Side-chain edits in a minibinder designed against methylmalonyl-CoA epimerase

The target is methylmalonyl-CoA epimerase from Eubacteriales, an enzyme that interconverts the two epimers of methylmalonyl-CoA. The site considered here is made up of strands with adjoining loops and helical segments, and it mixes nonpolar, polar and charged residues.

Target sequence: MSGHGKVTMEEGENMPIKKVNHIAIAVKDIDKGISFYRDILRLPYYGTQIVEAAGCKAAFFGCGDLEIELVQGIEDFAAVNRFIEERGEGLYHIAYEVDDLEQDMRYFRSIGVGLRNPVPRPGANHTLVNYIDAEAGHGVISELVQKTEQ

The starting design is a helical minibinder of 73 residues: SKERIERHIRQTEIYLRYLRKTLKRLQKELKELEEAGDPADKQEIKILKESIKFFKRAIAENEAILAALKAMQ

Here is the predicted structure of the unmutated complex.
Amino acid sequence: MSGHGKVTMEEGENMPIKKVNHIAIAVKDIDKGISFYRDILRLPYYGTQIVEAAGCKAAFFGCGDLEIELVQGIEDFAAVNRFIEERGEGLYHIAYEVDDLEQDMRYFRSIGVGLRNPVPRPGANHTLVNYIDAEAGHGVISELVQKTEQ
Amino acid sequence: SKERIERHIRQTEIYLRYLRKTLKRLQKELKELEEAGDPADKQEIKILKESIKFFKRAIAENEAILAALKAMQ
């Protein structure tokens, strides 16, 4: 009788977070921010995009394996406007890249970690995003970002 | 540059597929909550409606991008 060799399939064989995707900075004037990061820090500038769903524009810069993102609200409903009103310009969030945002949201909920939105929201550059608010993140907003090119 | 345009088209189509699939699921969930009529779901219904609005804007934006890319071929 040979009962060895069982195969067990475990949930979560992939890590829920792969790497830091970007660090976002809330700014009142994105052109002044671009001048600092592109011209003074001399980071490679990848351009500015409008994220219509979020009511903002975002400028992107390379920095090693991650990007710096500047975010300026251009519509009244943009969440970054409330952030700036309450806290001023500065560190907005750290974004972590995930492979399957829906699956990771289920994992976080199963261990009692709340998410800002009940479902993923559209983000910049063909992404889906959600947020873990600053209270759980010890004062730092954590964005989870899924690229849809995979 | 023809290859870049074709790749951008494919990326946009993949993104639209994800957005449309998610929108359908949100709309189904909203319908189920509204049919149940539980007053305890009022805040969840509001959040779902806001999320649906976000997805509709994102879909419209990407449909316009796709049309512009196809016109460049």
């Amino acid at each position: 009788m040979s009962g060895h060799g069982k195969v067990t399939m475990e949930e979560g064989e992939n890590m829920p977070i792969k790497k830091v995707n970007h660090i976002a900075i809330a700014v009142k004037d994105i052109d002044k921010g671009i001048s600092f990061y592109r011209d003074i820090l001399r980071l490679p500038y990848y351009g500015t995009q409008i994220v219509e769903a979020a009511g903002c524009k975002a400028a992107f810069f390379g920095c090693g394996d991650l990007e710096i993102e500047l975010v300026q609200g251009i519509e009244d409903f943009a969440a970054v406007n409330r952030f700036i009103e309450e806290r001023g310009e500065g560190l907005y969030h750290i974004a972590y890249e995930v492979d399957d945002l829906e699956q990771d949201m289920r994992y976080f909920r199963s261990i009692g970690v709340g998410l800002r939105n009940p479902v993923p929201r559209p983000g910049a550059n063909h992404t889906l995003v959600n947020y873990i608010d600053a209270e759980a993140g010890h004062g730092v907003i954590s964005e989870l970002v899924q690229k849809t090119e995979q | 540059s023809k290859e870049r345009i074709e790749r951008h088209i494919r990326q946009t189509e993949i993104y639209l597929r994800y957005l449309r699939k998610t929108l359908k699921r949100l709309q189904k969930e909203l319908k189920e909550l509204e049919e149940a009529g539980d007053p305890a779901d009022k805040q969840e219904i509001k959040i779902l409606k806001e999320s649906i609005k976000f997805f509709k804007r994102a879909i419209a934006e990407n449909e316009a991008i796709l049309a512009a890319l196809k016109a460049m071929q």

All structures are predicted, and each outcome comes from comparing the computed quality of two interfaces, so nothing here is measured. Every round edits the best design so far, called the reference, and is judged against it.

In the first round, I14T and E50Y together are predicted to be about neutral. One puts a smaller, more polar residue on the binder's first helix, and the other replaces an acid with an aromatic ring on its second. Neither this variant nor the starting design can be placed reliably on the target, and the start remains the reference.

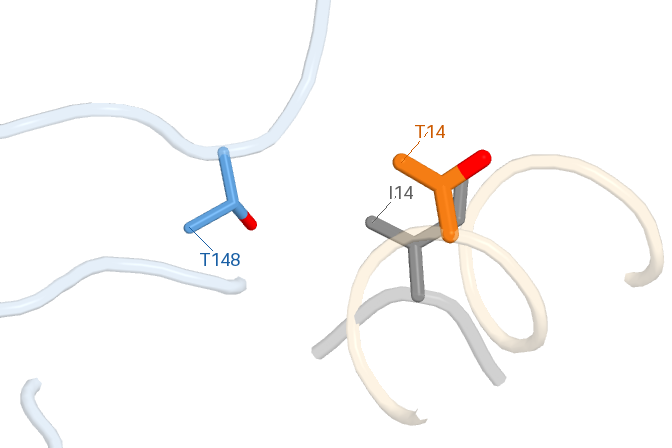
I14T beside target Thr148, with the old side chain gray, the new one orange and the target's residues blue. These views use one predicted model apiece and draw its polar contacts as dashes; the text goes by what most predictions agree on, which may be fewer bonds.

Y15N scores below the reference. A large aromatic side chain on the first helix gives way to a short amide, which offers less surface to bury. With both binding modes uncertain, no particular contact can be blamed.

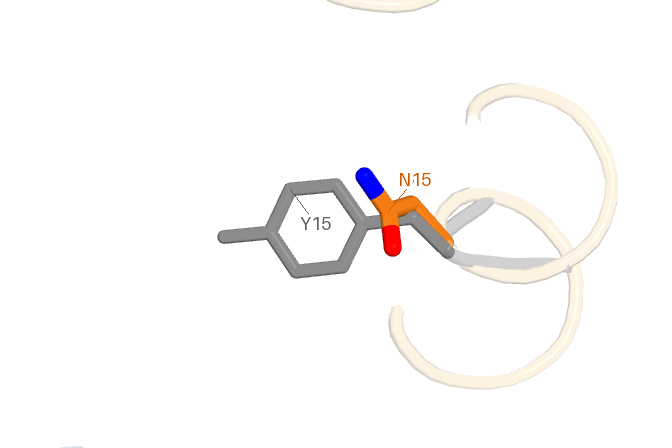
Y15N, with the old binder laid onto the new pose and no target residue near enough to be drawn.

The pair Y15K and S51A comes out behind in the prediction, again without a dependable placement. Both variants lacking binder Tyr15 fare worse, which suggests that its ring is useful, although here the loss of the Ser51 hydroxyl on the second helix may also contribute.

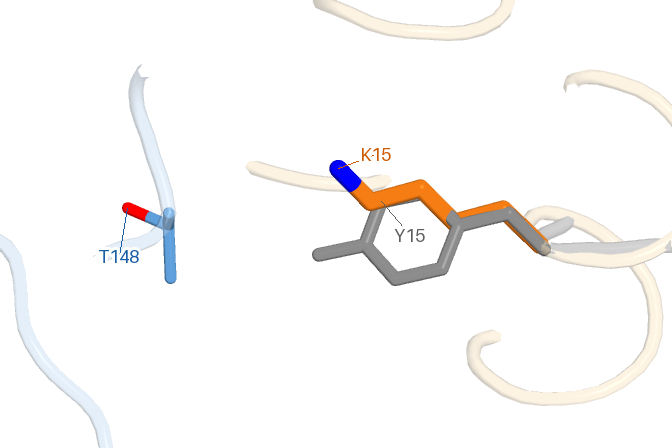
Y15K near target Thr148, with the old binder laid onto the new pose.

I47F ranks lower than the reference. It enlarges a nonpolar side chain on the second helix, but the binder's position stays too uncertain for contacts to explain the result. The starting design is retained.

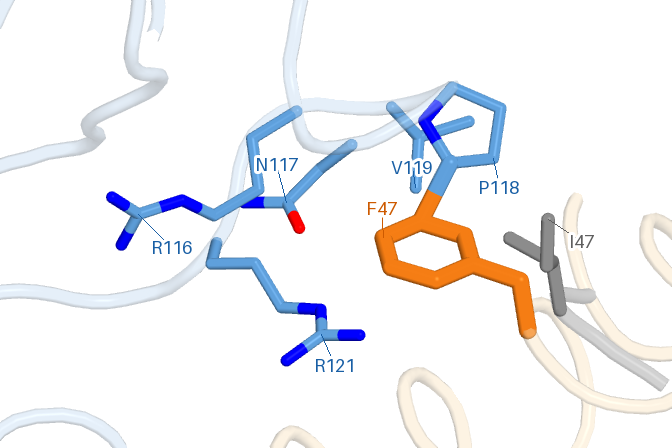
I47F with target Arg116, Asn117, Pro118, Val119 and Arg121.

E61Q scores far above the start and becomes the reference. The binder now takes a well-defined position, in which Gln61 on its second helix hydrogen-bonds to the backbone of target Ile50 and Glu52 and rests against Glu52. The original glutamate would bring a negative charge close to that acidic residue and could not donate a hydrogen bond. Glutamine has the same reach, but its neutral amide both donates and accepts, which probably explains the gain.

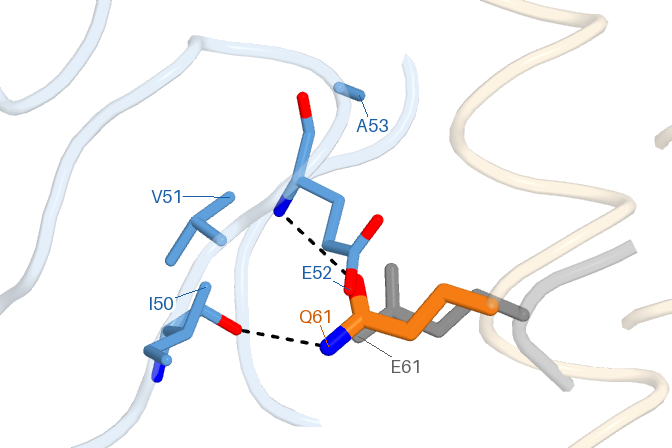
E61Q with target Ile50, Val51, Glu52 and Ala53.

Combining H8R with F55E is predicted to be strongly deleterious, and the defined binding mode disappears. In the reference, His8 on the first helix only grazes target His126, whereas Phe55 on the second lies against target Val119, Arg121 and Pro122. Burying a carboxylate on that largely nonpolar patch is the likelier cause, though the two edits are not separated.

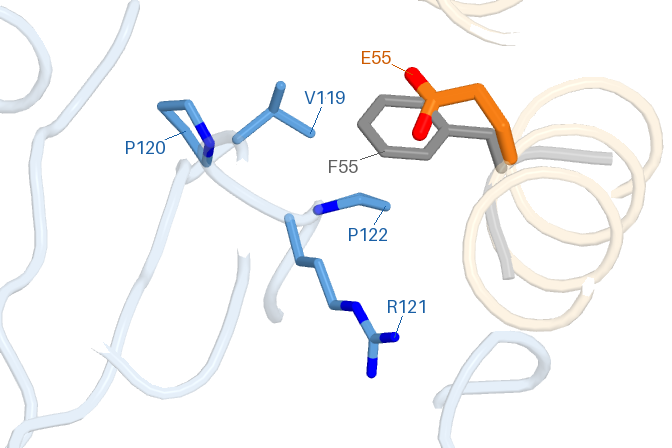
F55E with target Val119, Pro120, Arg121 and Pro122, the variant laid onto the earlier design's pose.

With H8T and T12N, the design is inferior by the score. Binder Thr12 hydrogen-bonds to target His126, which Asn12 merely brushes, and Thr8 makes no lasting contact. A salt bridge from binder Glu50 to target Arg121 also disappears, so either lost polar interaction could contribute.

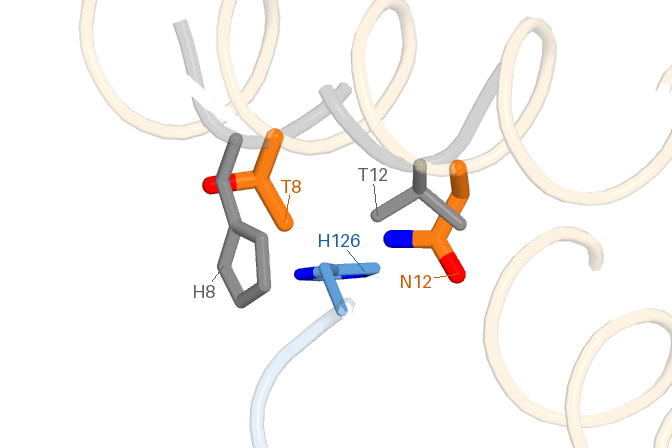
T12N and H8T beside target His126.

Q61N comes out far behind the reference. Asparagine keeps the amide but is shorter by one methylene group, and the binder no longer settles reliably on the target. It probably cannot reach the backbone of target Ile50 and Glu52 as glutamine does. Taken with the starting glutamate, this suggests that position 61 depends on both length and amide chemistry.

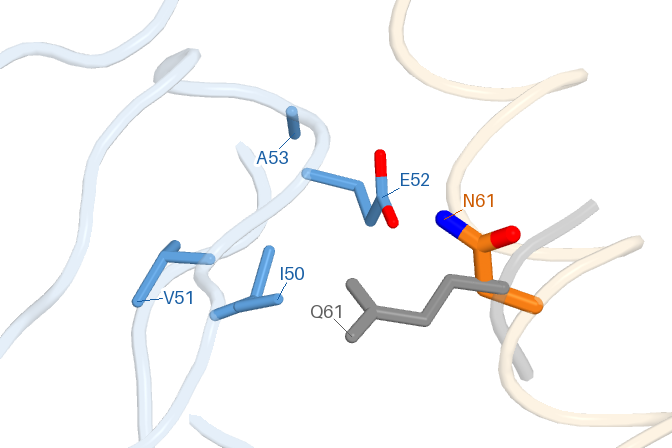
Q61N with target Ile50, Val51, Glu52 and Ala53.

The round pairing R25E with F55W yields a design that ranks lower. Binder Trp55 still covers target Arg121 and Pro122, while exchanging Val119 for Pro120. On the first helix, Arg25 lightly contacts target Glu102 and Val119, but Glu25 holds no lasting contact, and the binder's Glu50 loses its salt bridge. Repulsion from Glu102 and the bulk of the indole are both plausible causes.

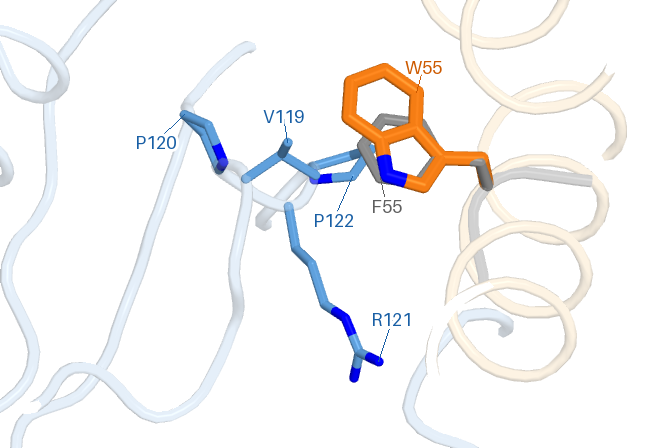
F55W with target Val119, Pro120, Arg121 and Pro122.

L26Y is predicted to be deleterious. Either side chain at this first-helix position lies against target Val119. With tyrosine, binder Leu48 also meets that valine, while binder Phe55 shifts from it to Pro120. The larger ring seems to rearrange the local packing without improving the fit.

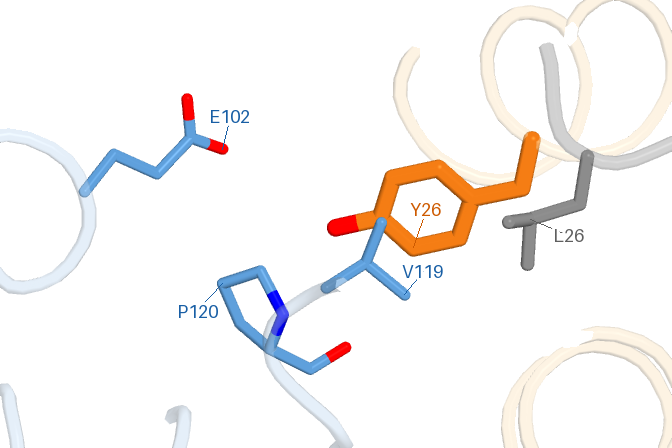
L26Y with target Glu102, Val119 and Pro120.

Y18L scores below the reference. Leucine preserves the first helix's contact with target Leu128, but the second helix sits differently. Binder Phe55 leaves target Val119 for Pro120 and Leu128, and binder Phe54 loses target Ala54 and Pro122. The cost may therefore be indirect, arising from poorer seating of these rings.

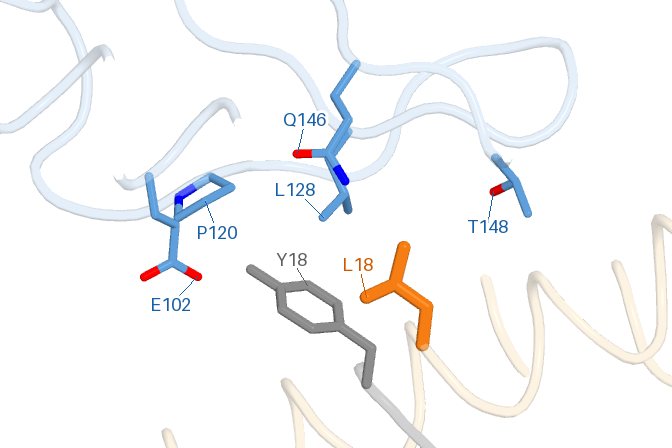
Y18L with target Glu102, Pro120, Leu128, Gln146 and Thr148.

Together, E50Q and F55E rank far lower, leaving no trustworthy placement. They remove both the charge that pairs with target Arg121 and the ring that covers Val119, Arg121 and Pro122. Both variants containing Glu55 fall sharply, which points to that edit, although it is never tested alone. The reference still carries only E61Q.

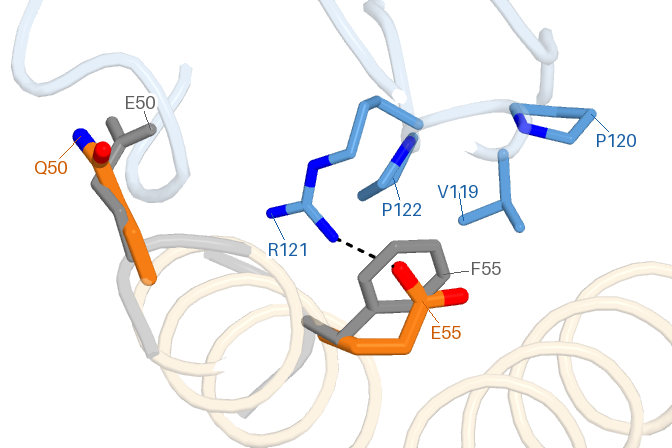
F55E and E50Q with target Val119, Pro120, Arg121 and Pro122.

By the score, Q11H is inferior to the reference. Gln11 on the binder's first helix skims target His126 and Glu149. Histidine sits more fully against Glu149, and binder Asn62 gains a hydrogen bond to His126. These added contacts do not explain the decline.

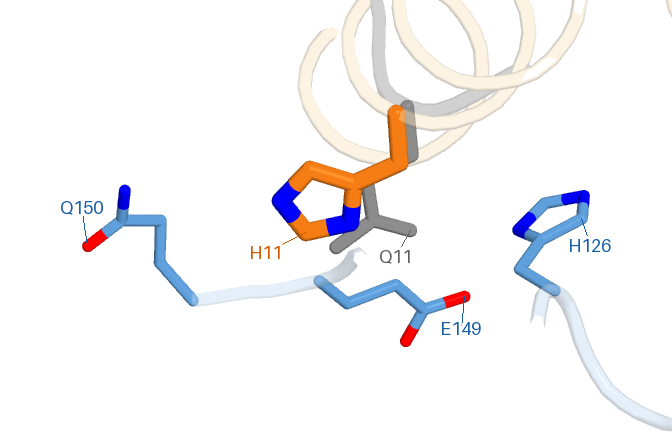
Q11H with target His126, Glu149 and Gln150.

F55Y comes out ahead in the prediction and is carried forward. Tyrosine keeps a ring against target Arg121 and Pro122, lies on Pro120 in place of Val119, and adds a hydrogen bond to the Pro120 backbone. Earlier variants also bring a ring to Pro120 without an overall gain, so the bond made by the hydroxyl is the likely advantage.

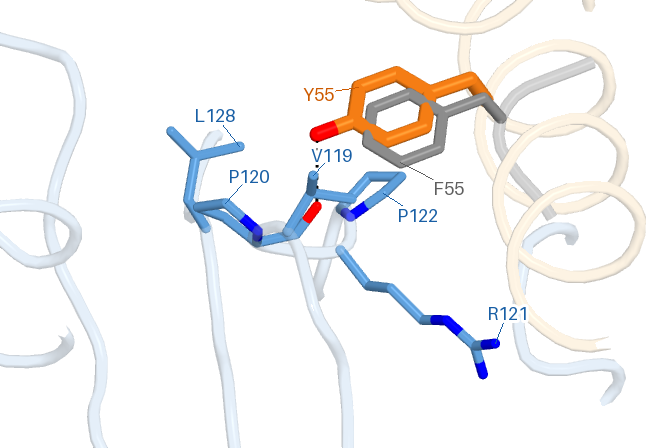
F55Y with target Val119, Pro120, Arg121, Pro122 and Leu128.

With Y18I and I47G, the design ranks far higher, and both edits join the reference. Binder Tyr18 rests on target Leu128, whereas Ile18 meets Thr148. Binder Ile47 lies against target Pro118, but Gly47 only grazes Pro118 and Arg121, and binder Phe54 loses its contact with Pro122. These changes offer no obvious reason for so large a gain. Less bulk at position 47 may let the helix sit more comfortably, which would fit the poorer result with phenylalanine there, or isoleucine's branching may suit position 18 better than leucine's. Neither edit can be credited alone.

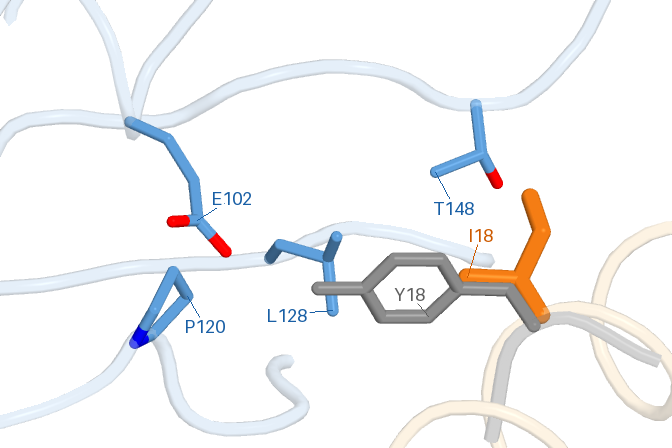
Y18I with target Glu102, Pro120, Leu128 and Thr148.

The combination of Q11K and L26I is predicted to be beneficial and is kept. Binder Lys11 rests against target Gln150, replacing glutamine's faint contacts with His126 and Glu149. Its positive charge may suit the nearby Glu149, although no salt bridge appears. Binder Ile26 maintains the contact with target Val119, and binder Leu48 now lies against Pro118 and Val119. The gain could come from either edit or from both.

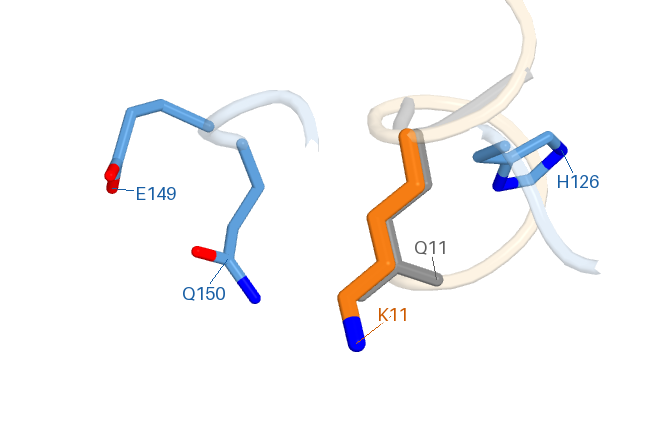
Q11K with target His126, Glu149 and Gln150.

This last design is the best overall. It carries Q11K, Y18I, L26I, I47G, F55Y and E61Q, scores far above the start, and has a confidently predicted interface.

Final sequence: SKERIERHIRKTEIYLRILRKTLKRIQKELKELEEAGDPADKQEIKGLKESIKFYKRAIAQNEAILAALKAMQ

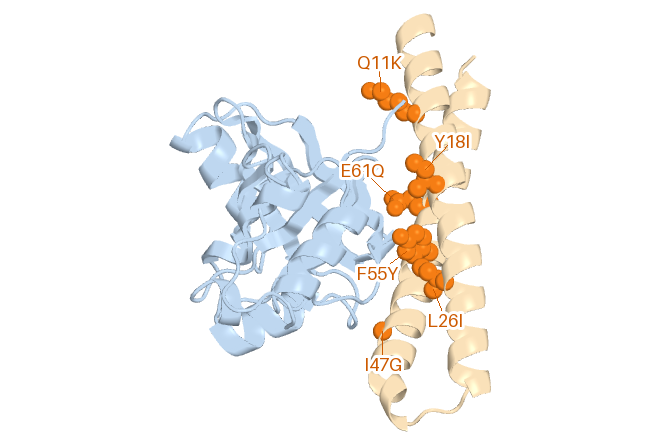
The whole final complex, with the target pale blue, the binder pale orange and the side chains that differ from the start as orange spheres.

Against this target, the predictions favor a binder that combines hydrogen bonds to exposed backbone with nonpolar packing along the stretch from Pro118 to Pro122. The clearest preferences lie on the binder's second helix: glutamine at position 61, reaching the backbone of target Ile50 and Glu52, and tyrosine at 55, covering Pro120 to Pro122 while bonding to the backbone. In the final model, binder Arg57 adds bonds to the backbone of target Glu52 and Ala53, and binder Ser51 bonds to target Arg121, while the binder's Leu48, Phe54 and Ala58 supply packing.

On the first helix, the predictions favor keeping Tyr15, which bonds to the backbone of target Gly123 and Thr127. Binder Thr12, bonded to target His126, and binder Arg25, which ends up in a salt bridge with target Glu102, also appear worth keeping. The evidence for those two comes from paired edits, as does the support for lysine at 11, isoleucine at 18 and 26, and glycine at 47 on the second helix. The predictions weigh most heavily against glutamate or asparagine at 61 and designs with glutamate at 55, and they also disfavor histidine at 11, asparagine at 15, leucine at 18, tyrosine at 26 and phenylalanine at 47.